Q: What surface does this minibinder cover on its target, a putative group I salivary lipocalin from Rhipicephalus?

Target: MQNHMLYSTMRKHVFVATFLLFVAGKTSTMRSCFPLRHRRVYPIKQFVNCTEPVWTYRTSRLTRMRCQYDQMRAIDPLTIFFNRTMLIRGQRHSMQLRGDFDLLHADTMDVRTLGMQALSRETLIYLAPNLSCGVLKIGPVGRDTACYYDLRVKNSSIERIIDGKCWSHFYSVARQETHVYTAVCQHEVRPRK

Starting binder: MKKYEGYSEEEQTELILKEMKERTPGKEFSKELEKELKEYIKKNIKNFTTEELIEDLKILYFP

Modelled complex:
């Protein structure tokens, strides 16, 4: 004989316990979007401190944006100011951003608007020895937001053979690939001069 | 064509922001972020549909 009251009570407790484990498991494992096994620290300043455009060549983010590049405007010991430009639906969009370098993690910066709204945390997980490309882990700010990865390439190197270790690091972490950069981006999104 | 046609631009801006919030559960909208979103909406409201504005803003501000 099944006890309907007892069965209903057990089902209610199992549901609550299962839900709590789900939430607790997600929150305890997602304090940071960065790999815990990252052994070498690549200084993010070395990558972003340049006068040329830095293209997002590939991303593991599912997105319809195209032709994203960053252009430094100014840098000081703790902060980089840069413009991030992209095409969305064929329309050029540009944002003025700041990156605040993490005092405790030289590979990391917090990306904010000039009004200090936090957008993402960027961690450099690989940097080519010639500084031509890097792989970044991107942690969007917000609840239940998964991390993704960018392969970023400096403009002077974008139409050449990209460093093989940049590729291998990107593919070791990216579960999918969006082609953000194509050669027509040079004409479609960059201002003349 | 415009979803909120018949409202003032200020009212349309607030309605579009409200719709964006409804479509992005789990995202925080600080006063600073809302100010930037409203500025973008007001600047572009005559040129883009509500759907275009919301999707563009999600790409730009929720990377």
């Amino acid at each position: 004989m099944q006890n309907h009251m007892l069965y209903s009570t057990m089902r209610k407790h199992v549901f609550v316990a299962t839900f709590l484990l789900f939430v607790a498991g997600k929150t305890s494992t997602m304090r940071s979007c960065f790999p815990l096994r990252h052994r070498r620290v690549y200084p993010i300043k070395q990558f972003v401190n340049c006068t040329e455009p830095v293209w997002t060549y590939r991303t593991s983010r599912l997105t319809r944006m195209r032709c994203q590049y960053d252009q430094m405007r100014a840098i000081d010991p703790l902060t980089i100011f840069f413009n991030r430009t992209m095409l969305i639906r064929g329309q050029r969009h540009s944002m003025q951003l700041r990156g605040d370098f993490d005092l405790l993690h030289a590979d990391t910066m917090d990306v904010r608007t000039l009004g200090m709204q936090a957008l993402s945390r960027e961690t450099l997980i690989y940097l080519a020895p010639n500084l031509s490309c890097g792989v970044l882990k991107i942690g969007p700010v917000g609840r239940d937001t998964a991390c993704y990865y960018d392969l970023r390439v400096k403009n002077s190197s974008i139409e050449r053979i990209i460093d093989g270790k940049c590729w291998s690091h990107f593919y070791s972490v990216a579960r999918q690939e969006t082609h953000v950069y194509t050669a027509v981006c040079q004409h479609e999104v960059r201002p003349r001069k | 064509m415009k979803k909120y046609e018949g409202y003032s631009e200020e009212e349309q801006t607030e309605l579009i922001l409200k719709e964006m919030k409804e479509r992005t559960p789990g995202k925080e909208f600080s006063k600073e972020l809302e100010k930037e979103l409203k500025e973008y909406i007001k600047k572009n409201i005559k040129n883009f549909t509500t759907e275009e504005l919301i999707e563009d803003l999600k790409i730009l501000y929720f990377p």

A: Binder helix 3 sets I59, L60 and Y61 against a largely hydrophobic patch of target M65, M86, I88, H93 and M95. Beside it, binder E52 pairs with target R89, and D56 with target R64 and R89. Helix 2 and the preceding loop reach target T113 and Q117. All structures and outcomes here are computed predictions, unverified by measurement.

Q: Does F62->G, in the binder's tail, improve predicted binding?

A: No, it's roughly neutral. A backbone hydrogen bond to target R61 disappears and glycine only grazes target L119, while binder P63 gains target P140. The starting design remains the reference, the best so far on which mutations are made.

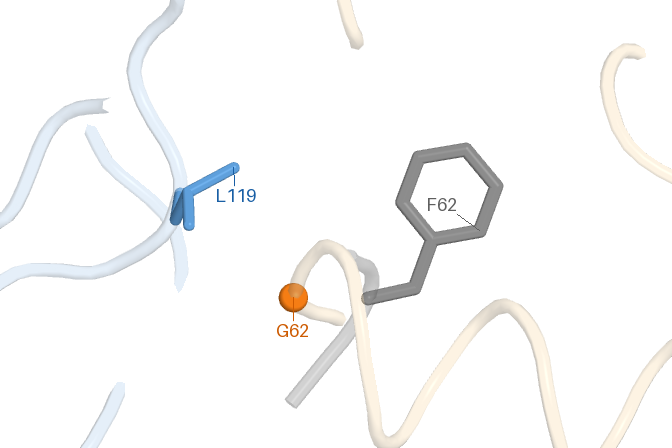
F62->G beside target L119, with the old side chain gray, the new orange and target residues blue. Only one of the repeated predictions is pictured each time, with dashes for its possible hydrogen bonds; the description keeps to bonds found in a majority of the models.

Q: Does E28->K + S30->N + L33->F compromise recognition of the target?

A: No, predicted recognition improves, and this becomes the reference. In the binder's loop, K28 gains a backbone hydrogen bond to target Q117. Serine bonds only to Q117, whereas N30 also reaches the target's G115 backbone. On helix 2, the larger F33 covers target T113 as well as Q117. No single mutation can take the credit.

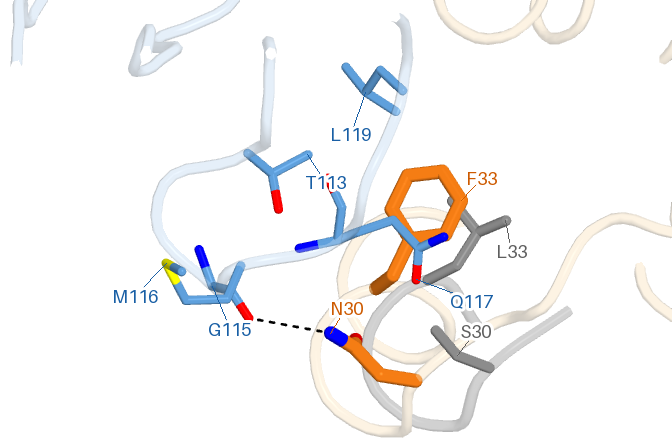
S30->N and L33->F among target T113, G115, Q117 and L119.

Q: On this new reference, does the F62->G variant hold on more tightly?

A: Seemingly not; its modelled grip stays similar, so the reference stands. Neither residue makes a lasting target contact, suggesting that the ring is dispensable.

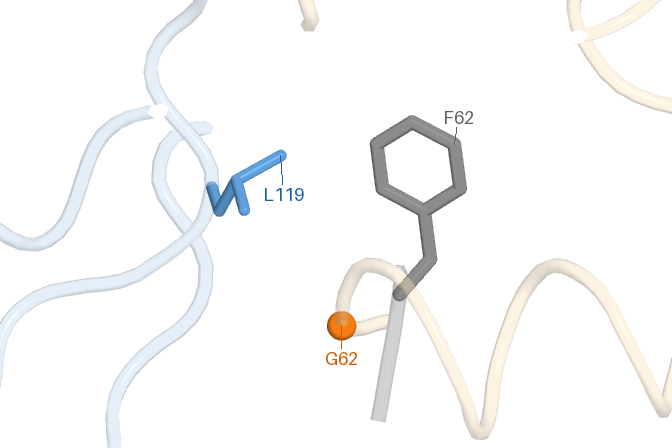
F62->G near target L119.

Q: Does F33->T + E52->Y + I59->Y bring stronger predicted binding than the reference?

A: No, it weakens greatly. T33 hydrogen-bonds to target T113, but Y52 cannot form the salt bridge to target R89. Target R64 loses both its packing with binder position 59 and its salt bridge with D56. Disruption around these arginines may be the cost.

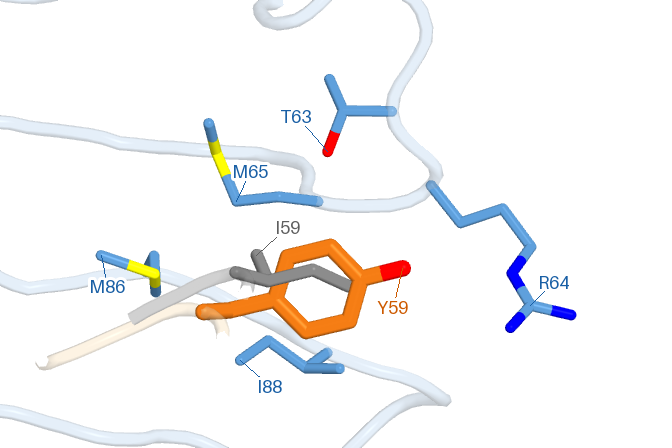
I59->Y beside target R64, M65 and I88.

Q: Any binding benefit from K28->G?

A: None. It's a predicted liability. The backbone bond to target Q117 survives, so the contacts don't explain it; glycine may make the loop too flexible.

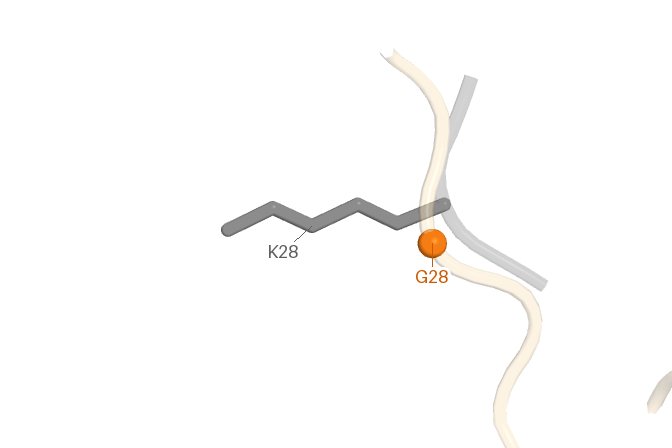
K28->G, with no target residue close enough to draw.

Q: Does F33->S + Y40->Q improve binding?

A: No, it's predicted to make binding worse. S33 hydrogen-bonds to target Q117 but leaves T113. Further along helix 2, Q40 trades tyrosine's packing and hydrogen bond with target H93 for a bond to the S94 backbone. New polar contacts apparently don't replace two aromatic rings.

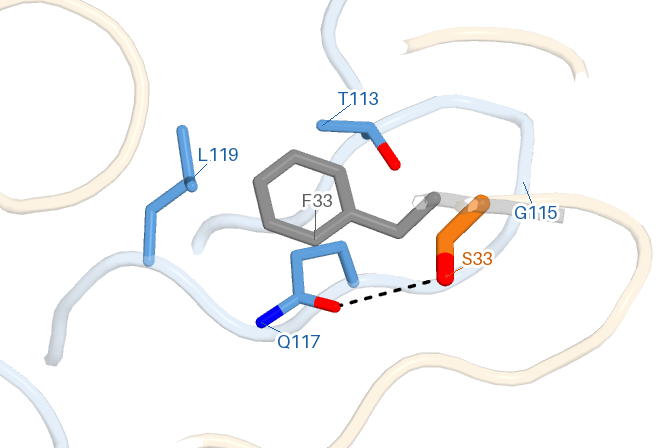
F33->S near target T113 and Q117.

Q: Does F33->T + I59->W + L60->V compromise recognition?

A: Yes, predicted recognition suffers. T33 again bonds to target T113, and bulky W59 shifts from target R64 and M65 to target R61 and T63. Leucine 60 spans target M86, I88, H93 and M95, but the shorter valine reaches only M95, probably leaving the patch underfilled. Binder D56 also loses its bridge to target R64.

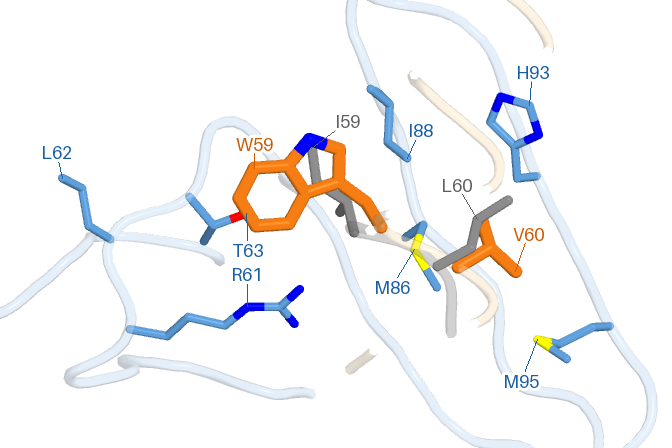
I59->W and L60->V among target R61, T63, M86, I88, H93 and M95.

Q: Does the F33->A + E52->L variant hold the target more tightly?

A: Seemingly not; its computed grip loosens sharply. Alanine keeps target Q117 but loses T113, and leucine lies against target R89 without pairing with its charge. The bridge from binder D56 to target R64 goes too, so several losses may add up.

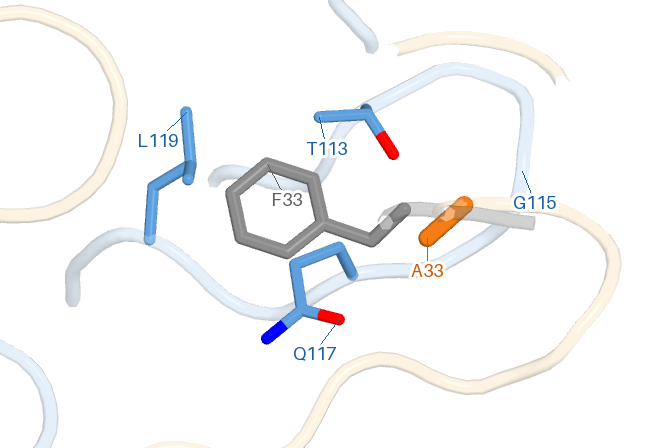
F33->A near target T113 and Q117.

Q: Does N30->M + F33->V + E52->K bring about stronger binding?

A: No, predicted binding is far weaker. The binder can't be placed reliably, so its contacts are unknown. Plausibly, methionine forfeits asparagine's bond to target G115, valine covers less than phenylalanine, and lysine repels target R89.

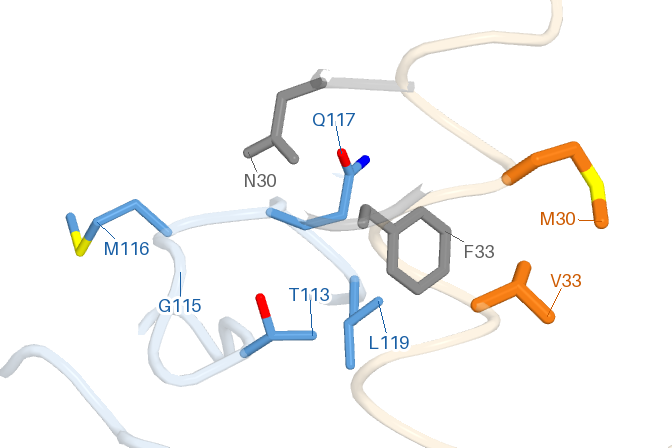
N30->M and F33->V, overlaid on the reference's pose, near target T113, G115 and Q117.

Q: Any binding benefit from F48->L + F62->G?

A: Yes, a predicted benefit, and both mutations join the reference. In the loop before helix 3, L48 keeps target R89 and releases Q91, while position 62 still has no steady partner. Binder F33 gains target L119, and P63 moves from target R61 to P140. Since F62->G alone is neutral, leucine probably matters, by itself or with glycine, though its contacts don't show why.

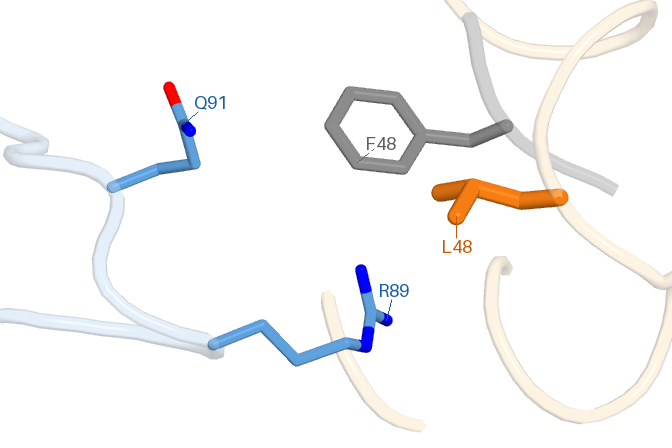
F48->L beside target R89 and Q91.

Q: Does P63->W, at the binder's C-terminus, improve binding?

A: Yes, in the prediction, and it is carried forward. Proline rests on target P140, whereas tryptophan lies against target L119 and hydrogen-bonds to its backbone. Its broad ring and NH donor, both missing from proline, seem suited to this strand. Binder K27 also gains hydrogen bonds to target T145 and the V141 backbone.

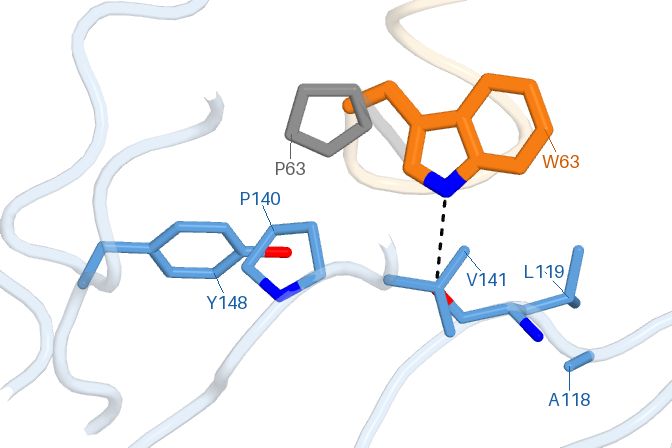
P63->W among target L119, P140 and V141.

Q: Does E36->T + D56->K compromise recognition?

A: Yes, modelled recognition is compromised. On helix 2, E36 only brushes target T113, and threonine has no stable contact. K56 gives up aspartate's salt bridges to target R64 and R89 for a hydrogen bond to Q91. A positive charge beside those arginines is the likelier culprit, though it isn't isolated.

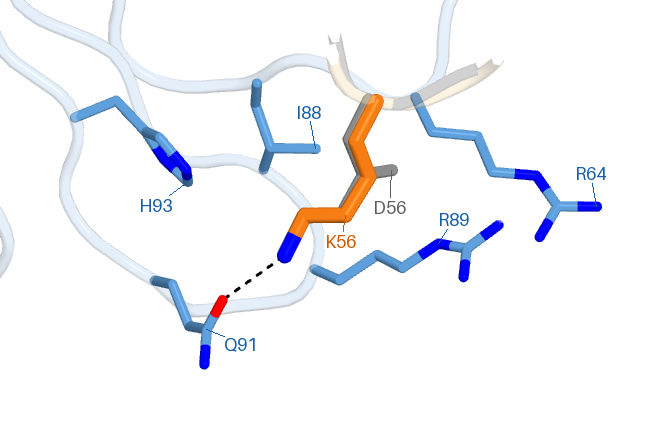
D56->K among target R64, I88, R89 and Q91.

Q: Does the E52->Q variant hold on more tightly?

A: Seemingly not; its predicted grip stays similar, and the reference keeps E52. Glutamine loses the salt bridge but still leans on target R89. That bridge therefore looks dispensable here, and its loss alone probably doesn't explain the earlier designs mutated at 52.

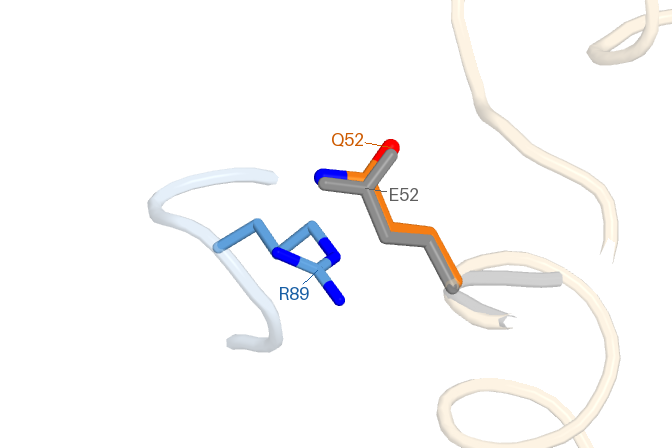
E52->Q beside target R89.

Q: Does E9->F + L60->I + W63->A give stronger binding than the reference?

A: No, computed binding weakens greatly. Position 9, on helix 1, stays off the interface. I60 loses target M86, A63 loses tryptophan's hold on target L119, and binder K27's hydrogen bonds vanish. Thinner packing at 60 and 63 is a plausible cause.

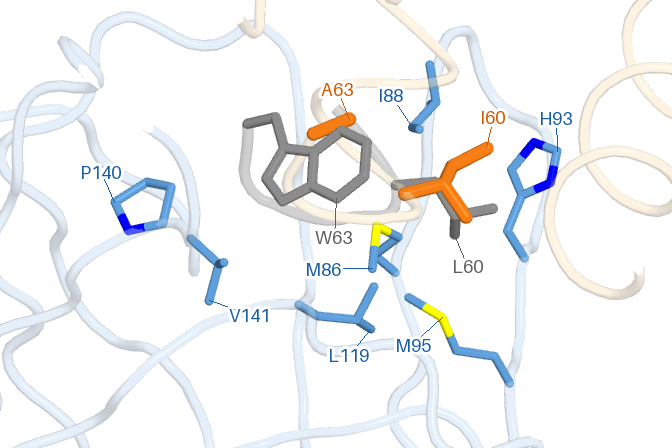
L60->I and W63->A among target M86, I88, H93, M95 and L119.

Q: Any binding benefit from F29->R + L48->H?

A: None. It's a large predicted liability. Loop position 29 only skims target Q117 either way, while H48 exchanges a faint contact with target R89 for a hydrogen bond to Q91. These local changes explain little. Elsewhere, binder G62 and W63 lose hydrogen bonds to target Y148 and L119, perhaps reflecting a shifted fit.

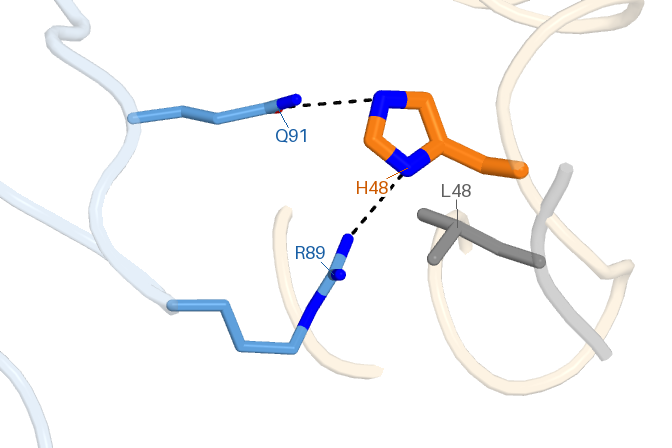
L48->H beside target R89 and Q91.

Q: Does N30->E improve binding?

A: No, it's expected to make binding worse. Glutamate keeps the backbone bond to target Q117, but lacks asparagine's amide donor and loses the bond to the G115 backbone. Binder K27 also lets go of target V141 and T145, which may contribute.

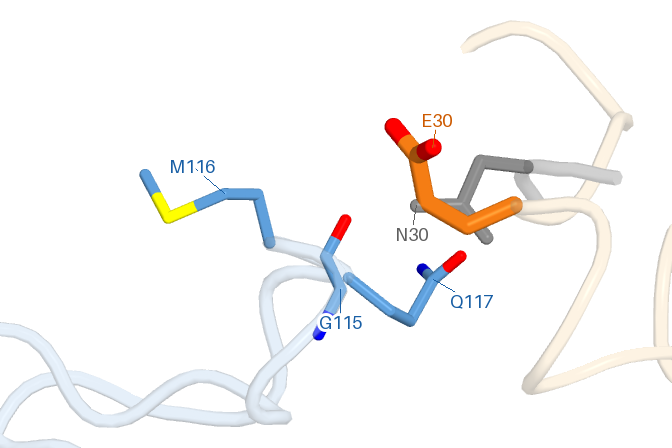
N30->E beside target G115, M116 and Q117.

Q: Which design comes out best overall?

A: The one carrying E28->K + S30->N + L33->F + F48->L + F62->G + P63->W. It is predicted to bind far better than the start, with a confidently modelled interface.

Final binder: MKKYEGYSEEEQTELILKEMKERTPGKKFNKEFEKELKEYIKKNIKNLTTEELIEDLKILYGW

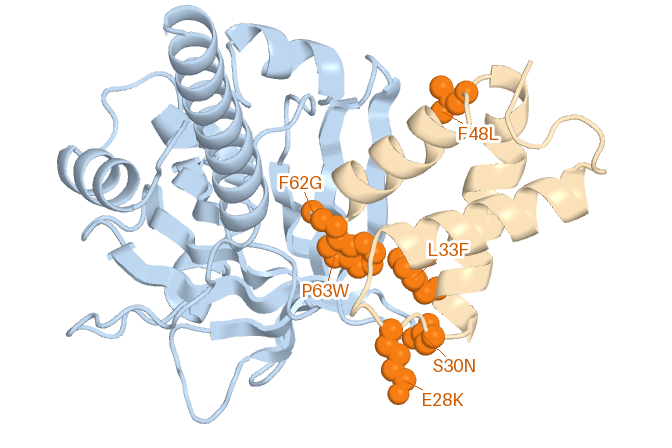
The final complex, with the target pale blue, the binder pale orange and mutated side chains as orange spheres.

Q: What does this target want from a binder?

A: The predictions favor aliphatic I59 and L60 on the hydrophobic patch around target I88, with acidic D56 pairing with target R64 and R89. They favor aromatic F33, Y61 and W63 around target L119, and Y40 against target H93, though only W63 is introduced on its own. The binder's loop supplies hydrogen bonds through K27, the K28 backbone and the N30 amide. Leucine suits position 48, while 52 tolerates glutamine and 62 glycine.

They disfavor glycine at 28 and glutamate at 30. Judging only from combined mutations, they also argue against small residues at 33, aromatics at 59, valine or isoleucine at 60, and lysine facing the target's arginines.